Substitutions in a nanobody designed against KhpA

The target is the RNA-binding protein KhpA from Actinomycetota, possibly a single domain of it: MRMDTAETIGTDQAASSMPSDKVADLVEYIVCGLVDDEDAVALDVTDSASDTLIEVSCAEQDAGRIIGRHGRTIKAIRTLARALGQRVGTAVEVEVLG

The starting binder is a nanobody (VHH): EVQLLESGGGEVQPGGSLRLSCAASGFTLSSYTMSWYRQAPGKQREWVSVIIPDGETFYAESVKGRFTISRDNAKNTLYLQMSSLRAEDTAVYYCAKSNPDEYIGQVSGVDYWGQGTLVTVKP

Here is the predicted structure of the unmutated complex.
């Protein structure tokens, strides 16, 4: 599922065969709401046995909006992603690739 | 008064390495978001890399894997280690102290700029 402000958010029916799908959907939703160029947003999700790495790509001008002042926004995203990750059984890290 | 003094620029062959330094005075460097920007001739100044107060770093996609931002808090100095340099990296590089309330990547959010140091990657 990928979110676009011009389109309907994808369906819950595509719900995860992996615990990380819910977390990736959450991260994508927030990031797409923060950036100017939603079409440039991409998530690369790497799952291992109990860990998930979510790498967020975006237009160069948007990296600062995701990171936030002093990193406050990316830290908030990570807090929520880790909390959801714990509930669904994976330890989550989120990185911004700018 | 706040001052940022860059050094370490020069000429280098493609594939080469350089280390830029930015000596900061008038503030504690580690308490602020610090950045490197660059400006090639005829182009707008663009963001290269940032380090936030907790030490986490972020990079523009064009330099990720080749450049490393770091700081030495005892020397109050910011660094940019550049490797695998390419012709398109030729630019004047600027050290920047961001306003604590501004987002990264916006030139208008920079409180103080250094004078710049020229990096030339010879063809």
């Amino acid at each position: 599922m990928r979110m676009d402000t011009a389109e309907t958010i994808g369906t819950d029916q595509a719900a995860s065969s992996m615990p990380s799908d819910k977390v990736a959907d959450l991260v994508e939703y927030i990031v797409c709401g923060l950036v100017d160029d939603e079409d440039a947003v991409a998530l690369d999700v790497t799952d291992s046995a109990s860990d998930t790495l979510i790498e967020v790509s975006c237009a160069e001008q948007d990296a600062g909006r995701i990171i936030g002042r002093h990193g406050r926004t990316i830290k908030a995203i990570r807090t929520l992603a880790r909390a959801l990750g714990q509930r669904v059984g994976t330890a989550v890290e989120v990185e911004v690739l700018g | 008064e706040v001052q940022l003094l860059e050094s370490g620029g020069g000429e280098v062959q493609p594939g080469g390495s350089l280390r830029l330094s930015c000596a900061a005075s008038g503030f504690t460097l580690s308490s602020y978001t610090m950045s490197w920007y660059r400006q090639a001739p005829g182009k707008q100044r663009e963001w290269v890399s940032v380090i936030i107060p907790d030490g986490e770093t972020f990079y523009a996609e064009s330099v990720k894997g080749r450049f490393t931002i770091s700081r030495d808090n005892a020397k109050n100095t910011l660094y940019l280690q550049m490797s695998s340099l390419r012709a398109e990296d030729t630019a004047v590089y600027y050290c920047a102290k961001s306003n604590p309330d501004e987002y990264i990547g916006q030139v208008s959010g920079v409180d103080y700029w250094g004078q710049g140091t020229l990096v030339t990657v010879k063809p």

The target site combines a helical stretch around E60 to I67, a loop from G68 to G71, and a helix carrying I74, K75 and R78. Nearby lie loop residue D36 and strand residues S57 and E95 to G98. Numbering runs sequentially along each chain, without an antibody scheme.

All structures and changes in binding here come from computation, not experiment. Each mutant is made from, and compared with, the baseline, meaning the best design so far. The first baseline is the starting nanobody, which cannot be placed reliably on the target.

The first mutant, E56D, shortens an acidic side chain in the binder's CDR2 that has no assignable contacts. Predicted binding is reduced, and E56 stays. The mutant's position on the target is also uncertain, so there is no structural explanation.

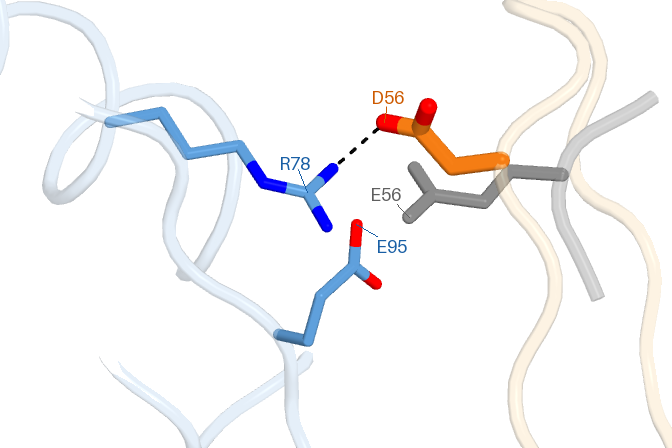
Binder substitution E56D, with the old side chain in gray, the new one in orange, and target R78 and E95 in blue. Each close-up shows one of several predicted models, with close polar atoms joined by dashes; the text counts only contacts that most of the models share.

I52P puts proline at another CDR2 position with unknown partners. The result is a predicted loss, again without a defined binding mode. Proline restricts the backbone and removes an amide hydrogen, which might disturb CDR2.

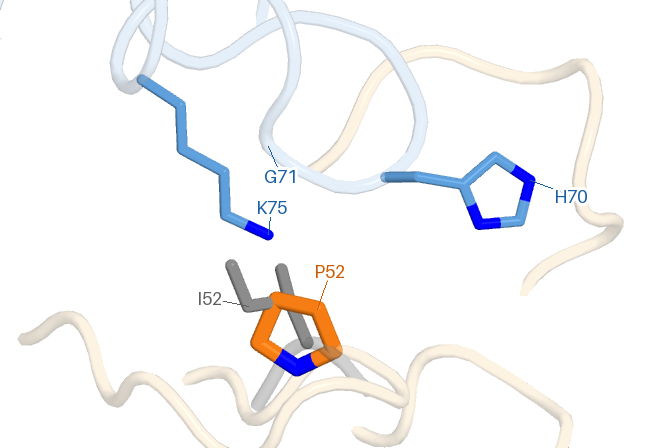
Binder substitution I52P with target H70, G71 and K75.

The next mutant combines S31R in CDR1, D54E in CDR2 and Y103F in CDR3, adding a positive charge, lengthening an acid and removing a hydroxyl. None of the old residues has known contacts. The combination is predicted to destabilize the complex and is dropped. Placement remains unresolved, and the effects cannot be separated.

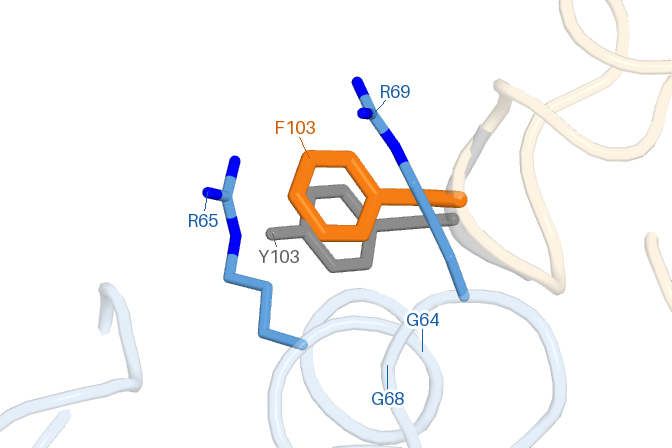
Binder substitution Y103F with target G64, R65, G68 and R69.

P53E in CDR2 comes with P100S and Q106R in CDR3, replacing two prolines and a glutamine whose contacts are undefined. Predicted binding is greatly improved, and this mutant becomes the baseline. The nanobody now takes a definite position. Its R106 forms salt bridges with target D36 and D62, and lies against target Q61 while hydrogen bonding to that residue's backbone, although the positive target R65 is close. Binder E53 only grazes target H70, as binder S100 does target R69. Arginine's reach and charge plausibly anchor CDR3 at the acidic patch, but losing the prolines may also reshape the loops, so no single substitution earns the credit.

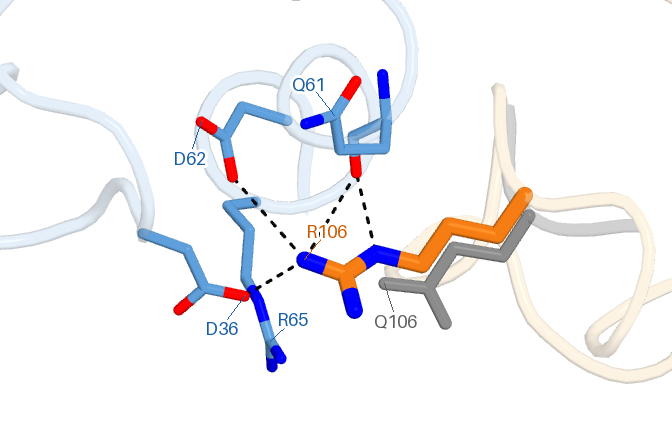
Binder substitution Q106R, shown by superposition, with target D36, Q61, D62 and R65.

D101A removes a CDR3 carboxylate from a residue that rests against target R69 and hydrogen bonds to the backbone of target H70. It brings a large predicted gain and joins the baseline. A101 lightly touches target G64, I67, G68 and H70. Binder E102 now meets target G68, while binder framework residue W47 loses its packing against target E60. A small, neutral side chain may let CDR3 settle against the target loop without the cost of stripping water from a charge.

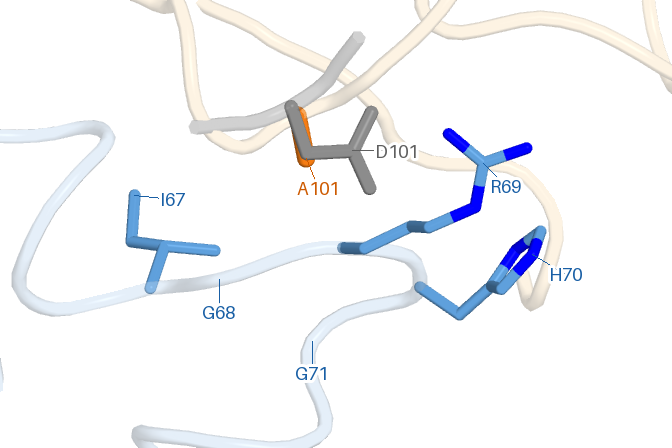
Binder substitution D101A with target I67, G68, R69, H70 and G71.

S100P, A101D and R106S together change CDR3, where S100 and A101 brush the target loop and R106 pairs with target D36 and D62. This mutant is predicted to destabilize the complex strongly and is set aside. P100 and D101 skim target R69, and S106 finds no lasting partner. Binder W47 and E53 gain contacts with target A63 and H70, respectively, but binder E61 and E102 lose theirs with target S57 and G68. The missing salt bridges probably matter, though the return of aspartate at 101 could also account for much of the loss.

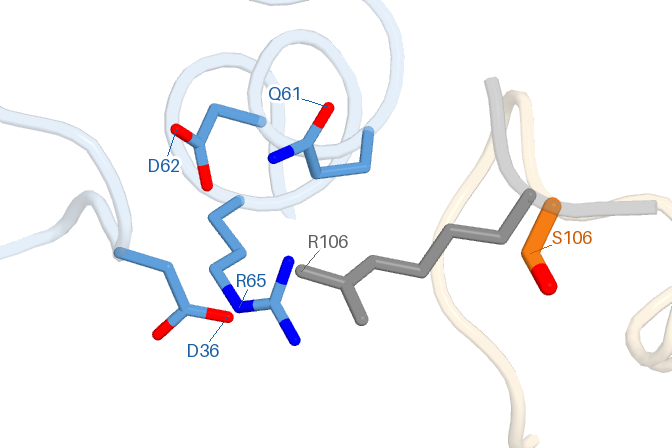
Binder substitution R106S with target D36, Q61, D62 and R65.

E102Q neutralizes the CDR3 glutamate that lies against target G68. Predicted binding falls sharply, and the nanobody no longer has a reliable placement. Since the shape hardly changes, the charge may be what counts, perhaps because target R69 is near, although no salt bridge is seen. E102 is kept.

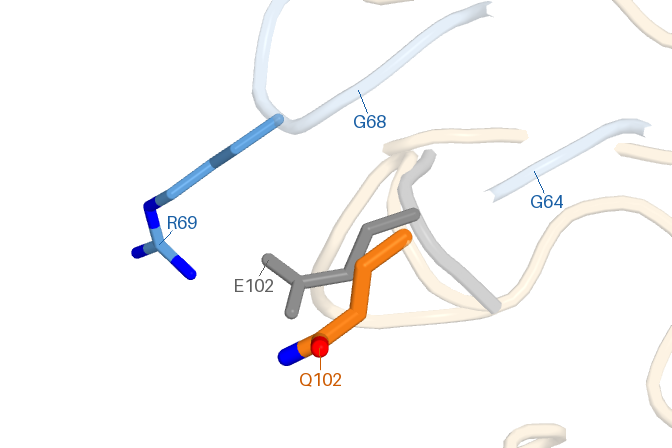
Binder substitution E102Q, overlaid on the baseline complex, with target G64, G68 and R69.

G105R adds a long, positive side chain where CDR3 makes only glancing contact with target E60 and Q61. A large predicted loss follows, and glycine stays. The binding mode becomes uncertain. Despite the nearby acid, there may be too little room, or the loop may need glycine's backbone freedom.

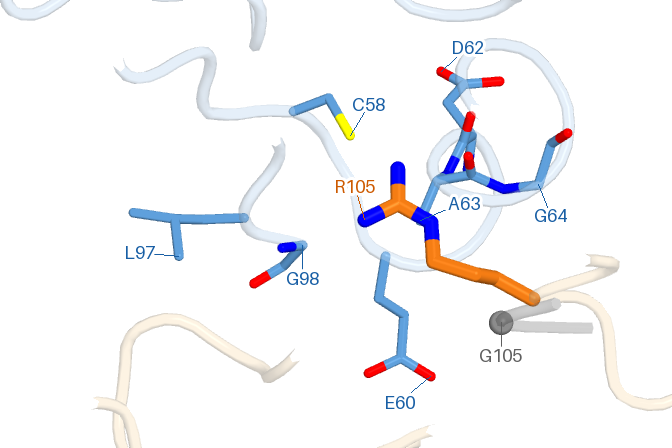
Binder substitution G105R, overlaid on the baseline complex, with target E60, D62, A63, G64 and G98.

G105T gives the same glycine, beside target E60 and Q61, a small polar side chain. Predicted binding is much reduced, so the baseline stands. T105 hydrogen bonds to the backbone of target E60 and G64 and fits against target A63 and G64, and binder W47 and E53 also gain contacts. However, binder E61 loses its hydrogen bond to target S57 and its packing with target L97, and binder I104 loses a backbone hydrogen bond with target G64. The local gains seem to come at the price of shifting the wider interface.

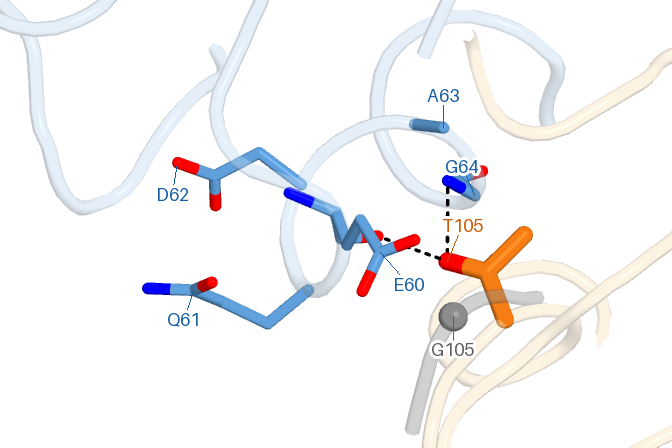
Binder substitution G105T with target E60, Q61, D62, A63 and G64.

F58V shrinks the CDR2 residue that sits on target I67, I74 and V96. It is predicted to destabilize the complex greatly and is discarded. No dependable arrangement emerges. Valine is hydrophobic too, but probably too short to span a patch that runs from the helices to the strand.

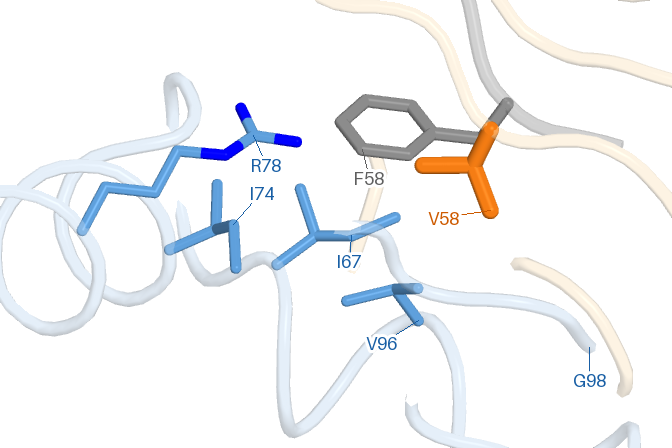
Binder substitution F58V with target I67, I74, R78, V96 and G98.

Another mutant combines F58I, I104Q and G105T. In the baseline, F58 covers that hydrophobic patch, I104 touches target I67 and bonds backbone to backbone with target G64, and G105 skirts target E60 and Q61. The predicted loss is large, and none of the three is retained. The mutant cannot be positioned with confidence. Poorer nonpolar cover for target I67 is a possible cause, but G105T is already costly alone, so the parts played by F58I and I104Q are unknown.

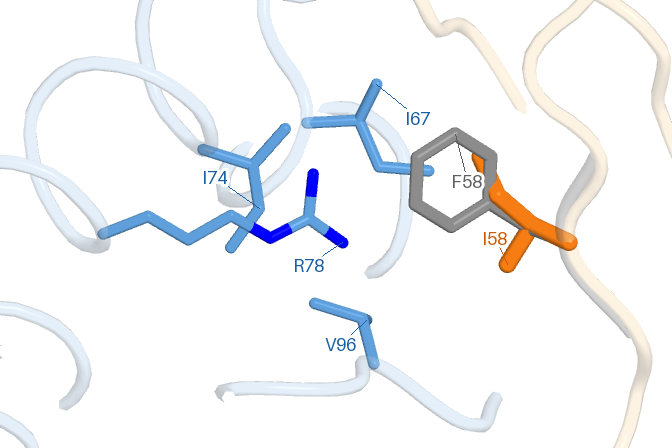
Binder substitution F58I, overlaid on the baseline complex, with target I67, I74, R78 and V96.

E56Q swaps acid for amide at the CDR2 residue that forms a salt bridge with target R78. Predicted binding drops steeply, and E56 remains. Q56 still hydrogen bonds to target R78, which suggests that a neutral hydrogen bond cannot replace the attraction between charges here.

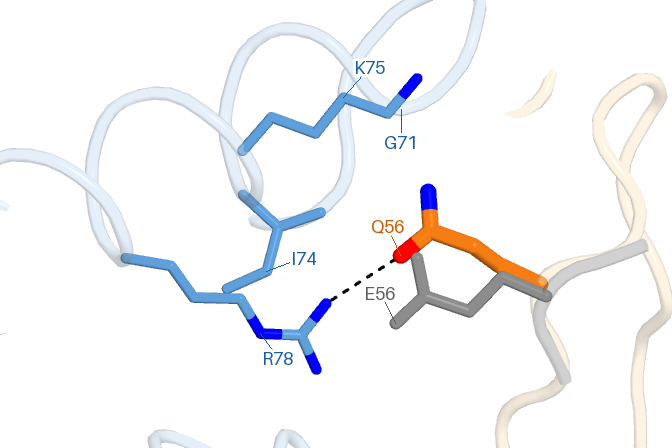
Binder substitution E56Q with target G71, I74, K75 and R78.

G105Y places an aromatic ring where the binder's glycine grazes target E60 and Q61. The outcome is a large predicted loss, leaving the baseline as it is. With no trustworthy model of the contacts, crowding or backbone strain can only be inferred.

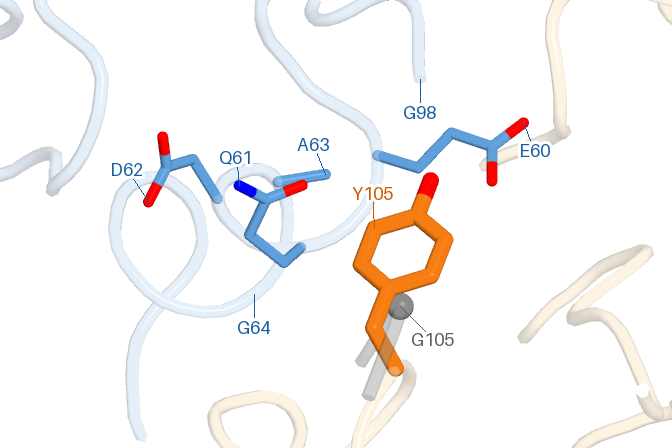
Binder substitution G105Y with target E60, Q61, D62, A63, G64 and G98.

G105L tries an aliphatic side chain at that same spot by target E60 and Q61. It is predicted to destabilize the complex markedly and is not kept. L105 presses against target A63 and G64, and binder W47 and E53 add contacts. Yet hydrogen bonds disappear between binder Y59 and target G98 and between binder E61 and target S57, and binder E102 leaves target G68. As with threonine, accommodating a side chain appears to displace other parts of the nanobody.

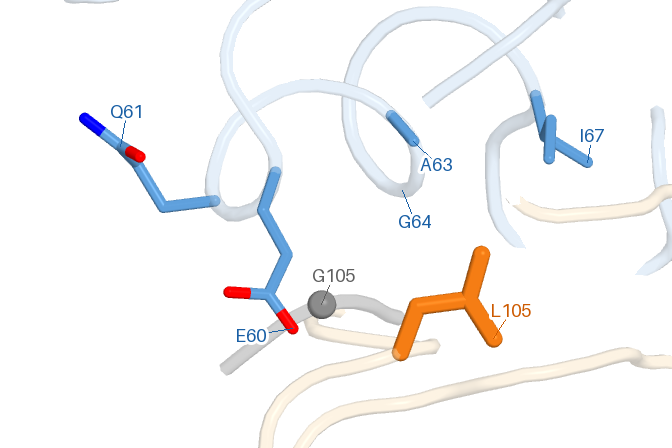
Binder substitution G105L with target E60, Q61, A63, G64 and I67.

E53T replaces a CDR2 glutamate that has only faint contact with target H70. Predicted binding is greatly reduced, so E53 stays. The mutant lacks a settled position. So slight a contact does not explain the loss, though charge or loop shape could contribute.

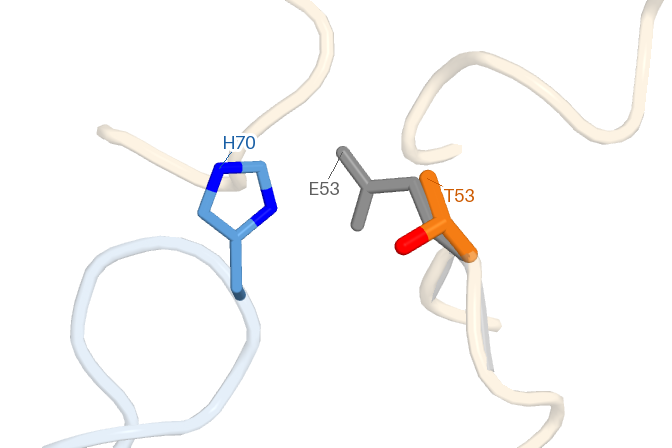
Binder substitution E53T, overlaid on the baseline complex, with target H70.

I52R puts a positive charge on the neighboring CDR2 residue, which lightly touches target H70 and G71. It gives a large predicted loss and is rejected. Its binding mode is unclear. Arginine may be too long for this spot, or repelled by a target region already rich in arginine.

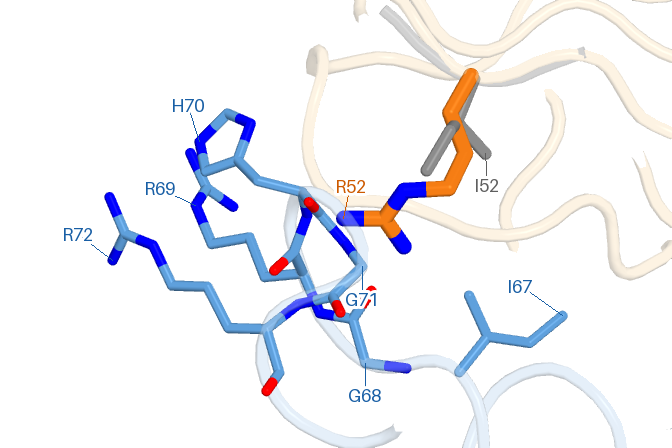
Binder substitution I52R, overlaid on the baseline complex, with target residues I67 to R72.

I104V trims one carbon from the CDR3 residue that contacts target I67 and shares a backbone hydrogen bond with target G64. It is predicted to stabilize the complex and is carried forward. V104 keeps both interactions. In the binder framework, W47 gains packing against target A63, while K64 loses a salt bridge with target E95. The smaller side chain may allow a better fit, but the contacts offer no clear explanation.

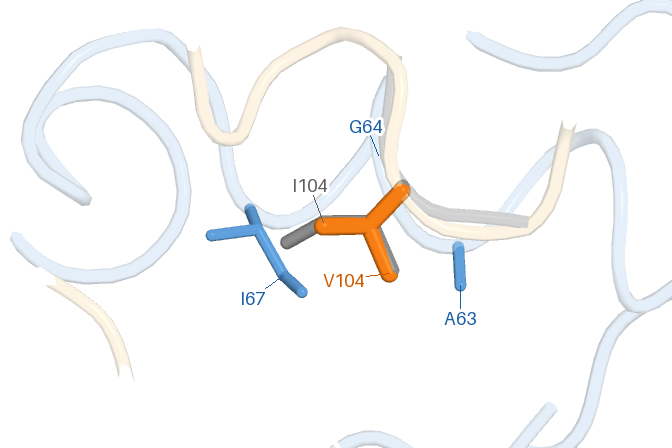
Binder substitution I104V with target A63, G64 and I67.

The best design overall carries P53E, P100S, D101A, I104V and Q106R, with a confidently modelled interface and predicted binding far better than at the start: EVQLLESGGGEVQPGGSLRLSCAASGFTLSSYTMSWYRQAPGKQREWVSVIIEDGETFYAESVKGRFTISRDNAKNTLYLQMSSLRAEDTAVYYCAKSNSAEYVGRVSGVDYWGQGTLVTVKP

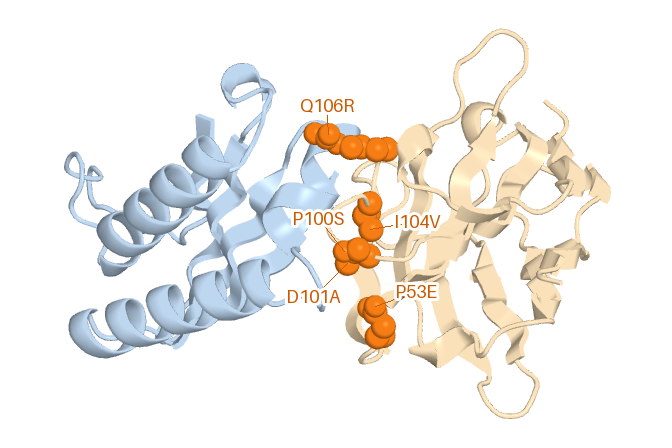
The whole final complex, with the target in pale blue, the binder in pale orange, and side chains that differ from the start as orange spheres.

Against this target, the predictions favor a hydrophobic center flanked by complementary charges. At the center, binder position 58 prefers phenylalanine's large ring over target I67 and V96, and position 104 a compact nonpolar valine against target I67. On one flank, binder R106 meets target D36 and D62, although its contribution is never tested alone. On the other, binder acids D54 and E56 pair with target K75 and R78. Glutamate is also favored at binder positions 53 and 102, despite their modest contacts.

The predictions also favor preserving the backbone hydrogen bonds from binder Y59 and E61 to target G98, and from binder V104 to target G64. Where CDR3 approaches the target, small residues do best: alanine at 101 and glycine at 105. They argue against neutralizing binder E56 or E102, shrinking F58, putting proline or arginine at 52, and adding a side chain at 105, even one that makes new contacts of its own.